# Editing a minibinder against a RING domain

Our target was a RING-type E3 ubiquitin transferase from Pentapetalae, a group of flowering plants. The site combined a short helical stretch with neighbouring cysteine-rich loops.

Target sequence: MQQGASDADLNILPKYRFQASKDEEKANIAAGTMVPIETSSGYMANDQILSSEDAECCICLCPYEDGTELHALPCNHHFHSTCIVKWLKMNATCPLCKYNILKGNDQV

Starting binder, 75 residues: SLEKELEELMKLLDPEDREEARAMYNLMKEKIEEIADRLSAAELKKKLERMMKAMIKFVKRLIRAQIARKEAENQ

Computed backbone of the complex, before any changes:
């Protein structure tokens, strides 16, 4: 079992809010946008457009809904905040690529 | 069946990776159970099938990572 993340480790992860697309034609191409929420560290992140295929949490298998809070990991994979926090407390690696959020920042 | 396929793939994992896979399975199942009372029987069955397919992909990814680590150790 991999080492889990502490609350402090989780608090520094960038947060986003999902804004669902209102344009029906564009929603077929892009389901919505991850819009950064300012963190305590003041991270400056760009909006990220999500295709309809990509606008889903791989843990709960539910599509993102307008206003839902998300986390993105340094590997650029994203999840519902409530889902990924629970996973990272047990295992600090990305479910999709195994990027370790505790050790990935140790590279120079 | 998906259940049998997942069970066979799990046997290929090292114990640490098998425990990781089990933890993800339990988390995914917990999240589905949290919304199960709002789903029809057909919707629940479909979501459970998607969970099993996702778990198979997750375990296959762990197996590939396990192989890559062993190959790197041999070089």
């Amino acid at each position: 079992m991999q080492q889990g993340a502490s609350d402090a480790d989780l608090n520094i992860l960038p947060k986003y809010r999902f804004q669902a697309s209102k344009d029906e034609e564009k929603a077929n191409i892009a389901a919505g946008t991850m819009v950064p929420i300012e963190t305590s560290s003041g991270y400056m992140a760009n909006d990220q457009i999500l295709s309809s295929e990509d606008a889903e949490c791989c843990i709960c298998l539910c599509p993102y809904e307008d206003g839902t809070e998300l986390h993105a990991l340094p590997c650029n994979h994203h999840f519902h905040s409530t889902c990924i926090v629970k996973w990272l407390k047990m295992n600090a690696t990305c479910p999709l690529c195994k990027y370790n959020i505790l050790k990935g920042n140790d590279q120079v | 069946s998906l259940e049998k396929e997942l069970e066979e793939l799990m046997k290929l994992l090292d114990p640490e990776d098998r425990e990781e896979a089990r933890a993800m399975y339990n988390l995914m199942k917990e999240k589905i159970e949290e919304i199960a009372d709002r789903l029809s029987a057909a919707e629940l069955k479909k979501k459970l099938e998607r969970m099993m397919k996702a778990m198979i992909k997750f375990v296959k990814r762990l197996i590939r990572a396990q192989i890559a680590r062993k190959e790197a150790e041999n070089q």

The structures and binding changes you will meet were computed, and none was observed experimentally. Each mutant was compared with its parent, the best design so far, and its edits were kept only if it came out ahead. Edited positions always belong to the binder, and the residues they touched belong to the target.

## 1. Positions 16, 28 and 47

We began with E to D at position 16, M to F at 28 and K to R at 47. E16 grazed M1, M28 rested against I59 and L61, and K47 hydrogen-bonded to the L61 backbone.

There was reason to expect much weaker binding. No reliable pose emerged, so crowding by the rigid ring at 28 was only a guess.

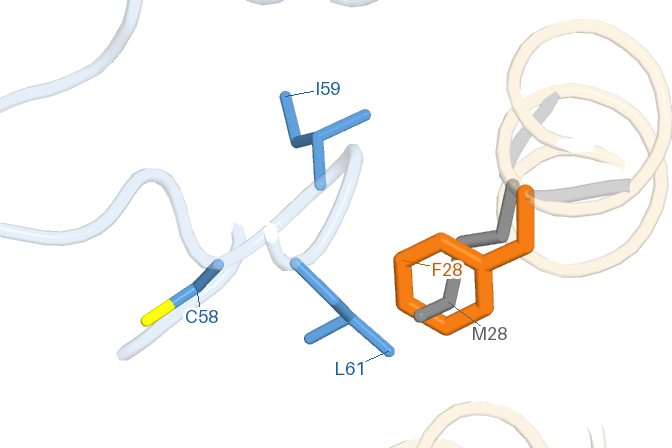
M to F at 28 near C58, I59 and L61, overlaid on the parent's pose, with the old side chain gray, the new orange and target residues blue. These views use one predicted model apiece and draw its polar contacts as dashes; the discussion ignores those that don't recur across predictions.

## 2. Positions 20, 31 and 38

Next came E to H at position 20, K to L at 31 and R to S at 38. E20 touched W87 and N91 and formed a salt bridge with K98. K31 lay against C60 and C83, while R38 had no lasting partner.

Predicted binding declined. H20 touched W87, P95 and K98 and hydrogen-bonded to the P95 backbone, and L31 added I59. Salt bridges rearranged, and the binder's F58 slipped off W87. These mixed changes singled out no cause.

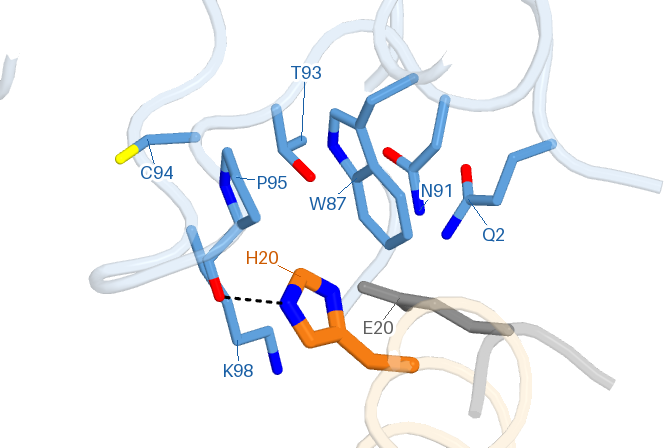
E to H at 20 among W87, N91, P95 and K98.

## 3. Positions 19, 35 and 47

Here we had E to D at position 19, I to L at 35 and K to Q at 47. E19 touched M1, I35 brushed C62, and K47 bonded to the L61 backbone.

The model suggested a far less potent binder, with no dependable pose. Perhaps the shorter, neutral glutamine served that backbone less well than lysine.

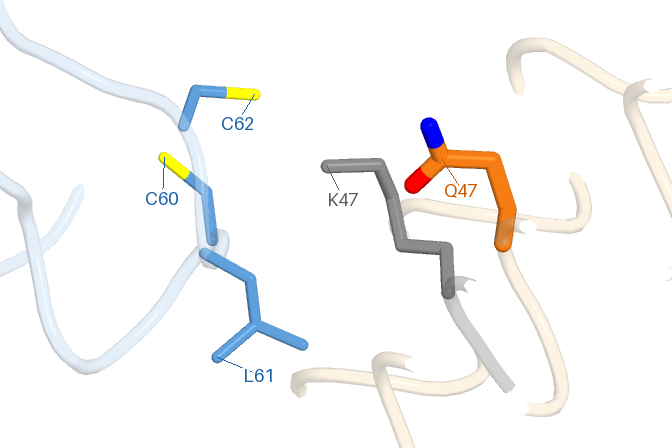
K to Q at 47 beside C60, L61 and C62.

## 4. Positions 19, 27 and 54

This mutant carried E to I at position 19, L to F at 27 and A to R at 54. E19 met M1, L27 nestled among I59, K86, W87 and M90, and A54 skimmed L61.

It was predicted to bind much worse. Yet I19 and F27 kept those partners, and R54 paired with E56 and packed against L61. The binder's E30 lost K86 and its F58 lost W87, so the bulkier residues may have shifted the fit.

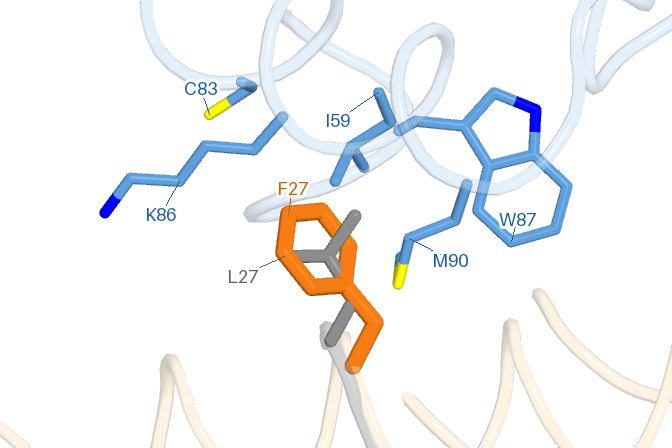
L to F at 27 among I59, K86, W87 and M90.

## 5. Positions 30, 50 and 61

Now take E to D at position 30, R to Y at 50 and R to Y at 61. E30 paired with K86. R50 paired with E56, packed against L61 and bonded to its backbone. R61 touched L96 and bonded to the P95 and L96 backbones.

We had grounds to expect far weaker binding. No trustworthy pose appeared, plausibly because tyrosine lacks arginine's charge and multiple hydrogen-bond donors.

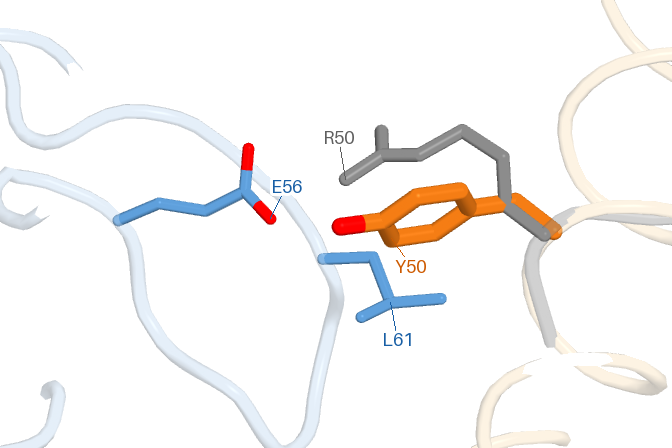
R to Y at 50 near E56 and L61, overlaid on the parent's pose.

## 6. Positions 20, 23 and 58

The edits were E to H at position 20, A to M at 23 and F to L at 58. E20 met W87, N91 and K98, A23 touched W87, and F58 lay against W87 and P95.

Predicted binding improved, and this became the parent. H20 packed against W87, P95 and K98, hydrogen-bonding to N91 and the P95 backbone. M23 spanned W87 and M90, L58 met L96, and the binder's D17 paired with K98. Fuller packing around W87 probably helped, though mutant 2 showed that histidine was no guarantee.

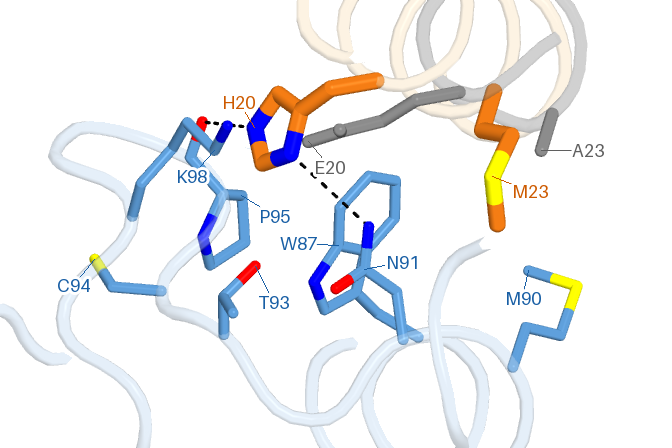
E to H at 20 and A to M at 23 around W87, M90, N91 and P95.

## 7. Positions 35, 47 and 51

Then came I to T at position 35, K to I at 47 and M to P at 51. I35 grazed C62, K47 bonded to the L61 backbone, and M51 brushed L61.

Computed potency fell sharply, leaving no credible pose. Isoleucine's side chain cannot hydrogen-bond, and proline may have distorted the binder's third helix.

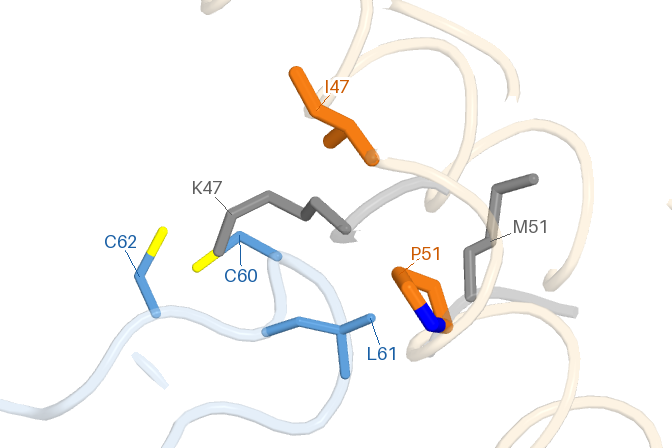
K to I at 47 and M to P at 51 near C60, L61 and C62, overlaid on the parent's pose.

## 8. Positions 19, 27 and 51

Consider E to F at position 19, L to V at 27 and M to L at 51. E19 now had no regular partner, L27 touched I59, K86 and W87, and M51 skimmed L61.

With these edits, the binder was expected to bind much worse. F19 and L51 changed little. V27 touched W87 and M90 but lost I59 and K86, suggesting insufficient reach. The binder's R61 also lost its bond to L96.

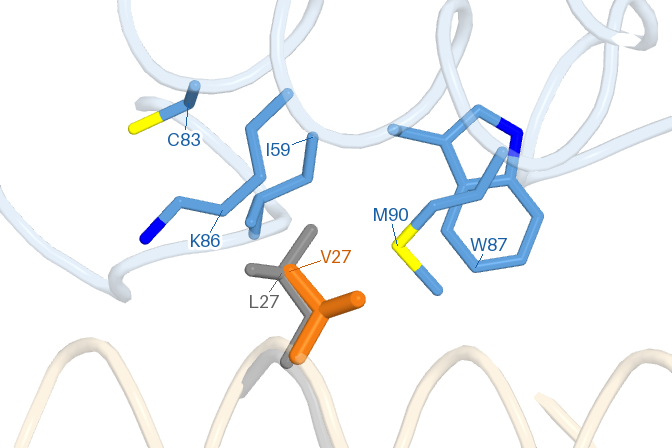
L to V at 27 among I59, K86, W87 and M90.

## 9. Positions 17, 31 and 54

This one combined D to F at position 17, K to A at 31 and A to S at 54. D17 paired with K98, K31 lay along C60 and C83, and A54 grazed L61.

The prediction pointed to weaker binding. F17 merely packed against K98, A31 kept only C60, and S54 still grazed L61. The binder's H20 lost its bond to N91, and its E34 replaced E30 at K86. Thinner packing and lost polar contacts may both have mattered.

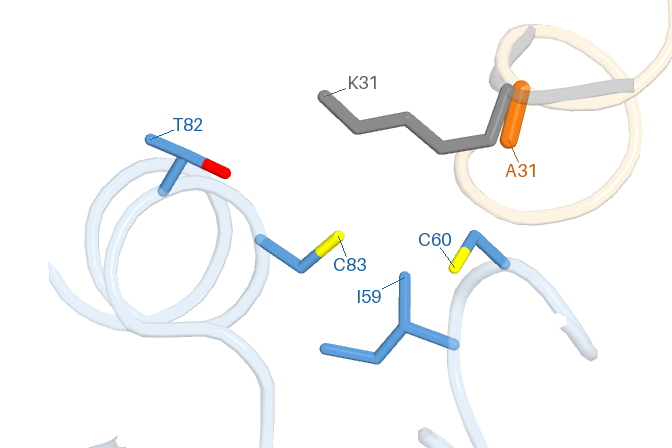
K to A at 31 beside I59, C60 and C83.

## 10. Positions 27, 50 and 58

Next were L to E at position 27, R to E at 50 and L to F at 58. L27 touched I59, K86 and W87, R50 held E56 and L61, and L58 met L96.

Modelled binding declined steeply, and no pose was convincing. Presumably E27 put charge into a largely greasy patch, while E50 repelled the target's E56.

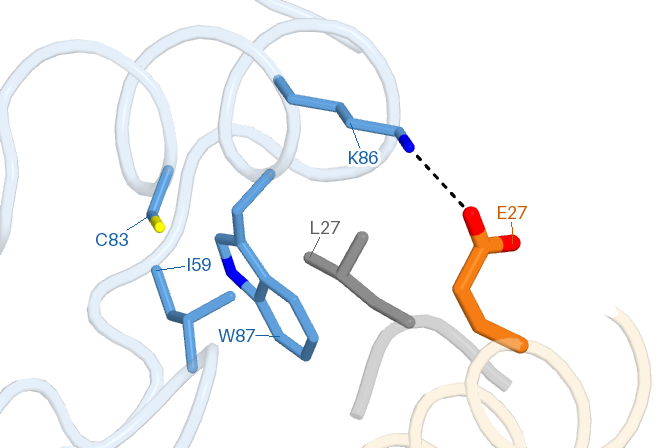
L to E at 27 among I59, C83, K86 and W87.

## 11. Positions 24, 28 and 30

Here the edits were M to F at position 24, M to W at 28 and E to D at 30. M24 sat among I59, W87 and P95, M28 touched I59 and L61, and E30 paired with K86.

The mutant looked far less potent in the model, with no settled pose. Rigid rings may not have fitted where flexible methionines did.

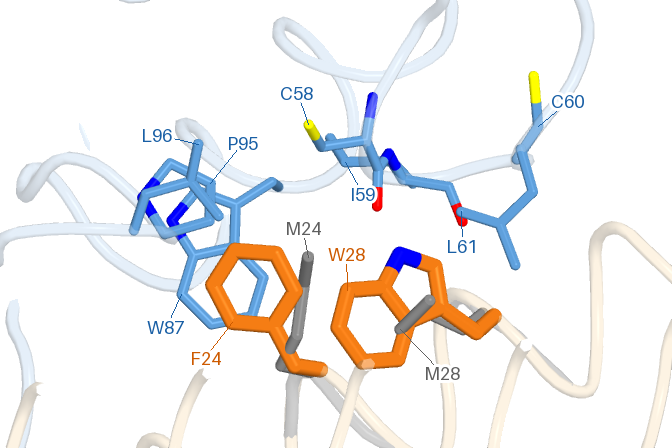
M to F at 24 and M to W at 28 near I59, L61, W87 and P95, overlaid on the parent's pose.

## 12. Positions 16, 27 and 30

We moved to E to R at position 16, L to I at 27 and E to Y at 30. E16 now paired with K98, L27 touched I59, K86 and W87, and E30 paired with K86.

The binder was predicted to bind much worse. I27 kept its partners, but R16 and Y30 only brushed their lysines, and the binder's K31 left C83. The lost salt bridges were a likely cause.

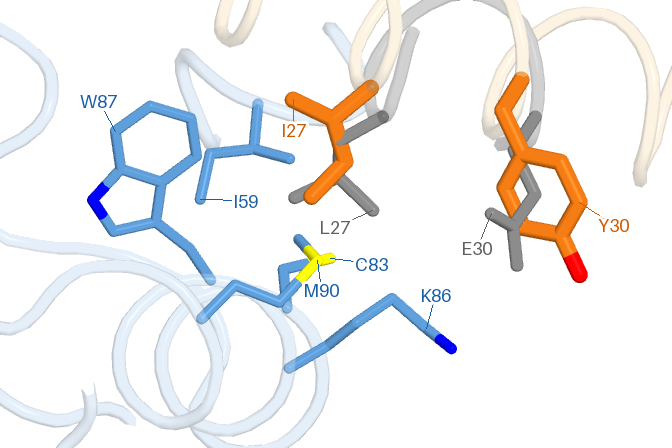
L to I at 27 and E to Y at 30 near I59, K86 and W87.

## 13. Positions 30, 50 and 58

This mutant had E to D at position 30, R to Q at 50 and L to A at 58. E30 paired with K86, R50 gripped E56 and L61, and L58 touched L96.

There was reason to expect far weaker binding. D30 and A58 lost steady contact, and Q50 just skimmed L61. Although the binder's E34 picked up K86, its H20, M24 and R61 each lost an interaction. The shorter side chains apparently loosened the whole interface.

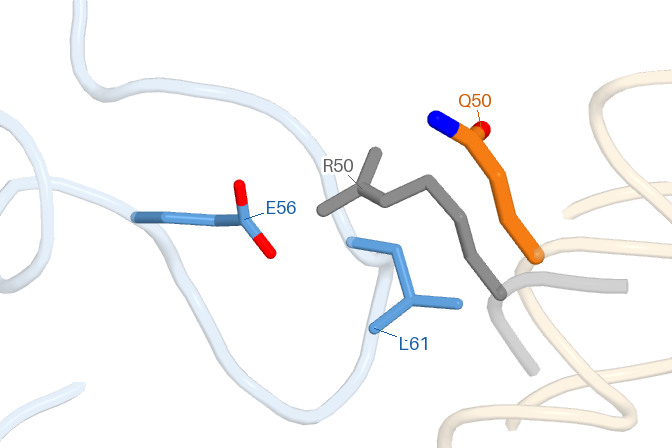
R to Q at 50 beside E56 and L61.

## 14. Positions 16, 28 and 30

Then we had E to G at position 16, M to F at 28 and E to A at 30. The glutamates paired with K98 and K86 respectively, and M28 touched I59 and L61.

Predicted binding dropped heavily, without a reliable pose. Removing the acids or crowding position 28 could each have been responsible.

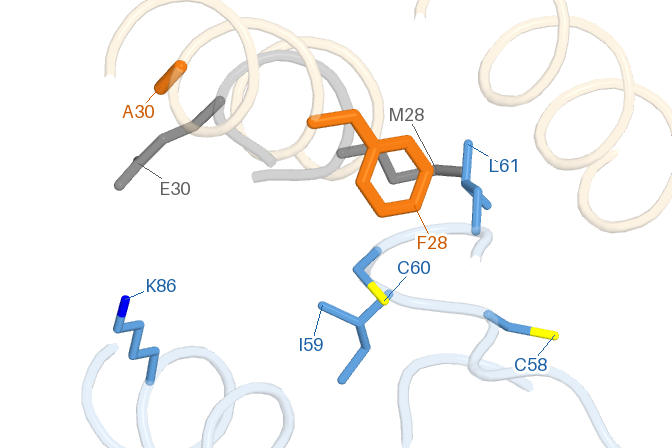
M to F at 28 and E to A at 30 near I59, L61 and K86.

## 15. Positions 17, 65 and 73

Now take D to N at position 17, A to I at 65 and E to A at 73. D17 paired with K98, while A65 and E73 had no lasting partners.

The model suggested a more potent binder, which became the parent. N17 hydrogen-bonded to K98, I65 reached C97, and A73 stayed clear. The added hydrophobic contact may have helped, even though the binder's R69 now sat near the like-charged K98.

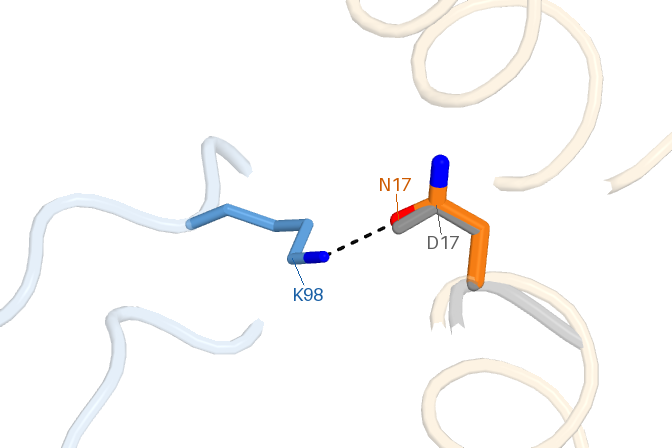
D to N at 17 beside K98.

## 16. Positions 16, 34 and 50

These edits were E to Y at position 16, E to R at 34 and R to T at 50. E16 paired with K98, E34 had no regular partner, and R50 held E56 and L61.

The mutant was expected to bind far worse. Y16 touched M1 instead, R34 found no partner, and T50 only grazed L61, which the binder's M28 also lost. Giving up salt bridges and the grip on L61 probably hurt.

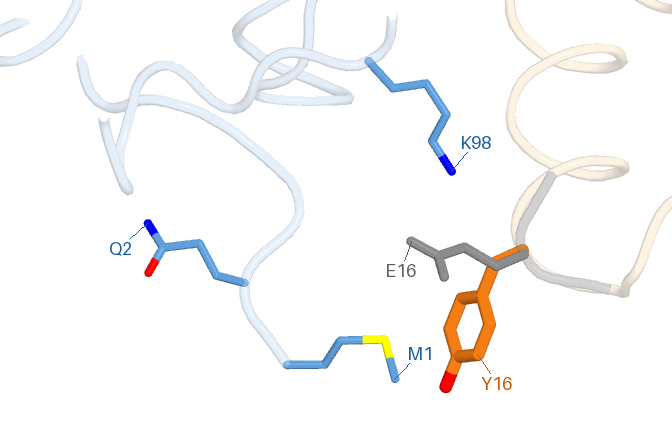
E to Y at 16 near M1, Q2 and K98.

## 17. Positions 16, 24 and 30

Next came E to M at position 16, M to Q at 24 and E to R at 30. E16 paired with K98, M24 lay among I59, W87 and P95, and E30 paired with K86.

The calculation pointed to much weaker binding and gave no dependable pose. Glutamine probably suited that hydrophobic hollow poorly, and R30 would have faced a like charge.

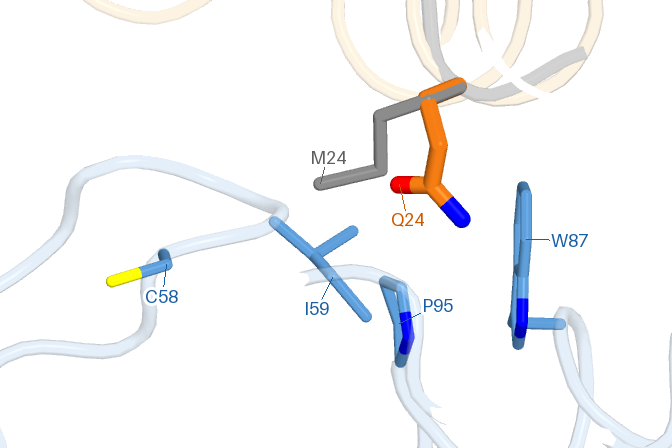
M to Q at 24 among I59, W87 and P95, overlaid on the parent's pose.

## 18. Positions 61, 65 and 69

Here we had R to Y at position 61, I to V at 65 and R to G at 69. R61 bonded to the L96 backbone, I65 touched C97, and R69 sat near K98.

Predicted binding declined. Y61 touched C97 but lost the backbone bond, and neither V65 nor G69 held any contact. Those losses seemingly outweighed any relief from charge repulsion.

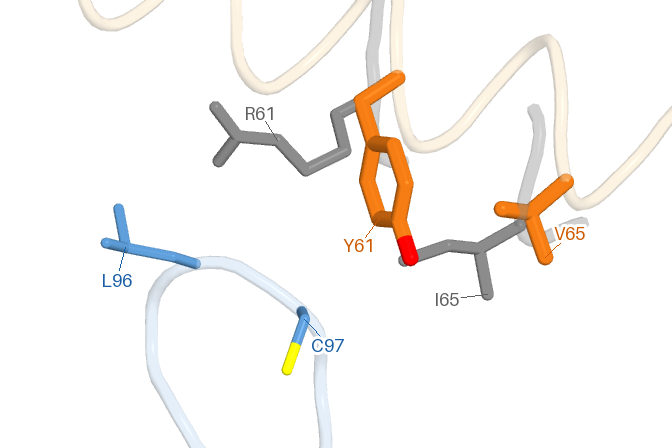
R to Y at 61 and I to V at 65 beside L96 and C97.

## What this target wanted

The best design was mutant 15, which also carried the edits of mutant 6. It was predicted to bind far better than the start, with a confidently modelled interface.

Final sequence: SLEKELEELMKLLDPENREHARMMYNLMKEKIEEIADRLSAAELKKKLERMMKAMIKLVKRLIRIQIARKEAANQ

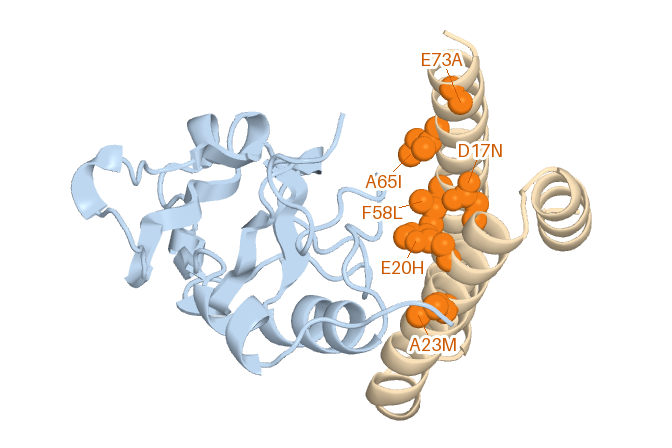
The final complex, with the target pale blue, the binder pale orange and side chains that differ from the start as orange spheres.

Because edits always came in groups, the lessons for individual positions remained inferences. The predictions favored flexible hydrophobic side chains on the binder's second helix, with M23, M24, L27 and M28 covering the target's I59, L61, W87 and M90. Beside them, H20 combined packing with hydrogen bonds to N91 and P95, and the long K31 lay along C60 and C83. On the third helix, L58, L62 and I65 covered the target's L96 to K98.

Around that core, the predictions favored polar partners: the binder's E16 and N17 for K98, E30 for K86, and R50 for E56. Its long, basic K47, R50 and R61 supplied hydrogen bonds to the target's backbone at L61 and L96.

The mutants predicted to bind worse suggested what to avoid: aromatic rings at 24, 27 or 28, polar residues or shortened side chains in the hydrophobic core, proline within a helix, and replacements for K47, R50, R61 or the glutamates at 16 and 30.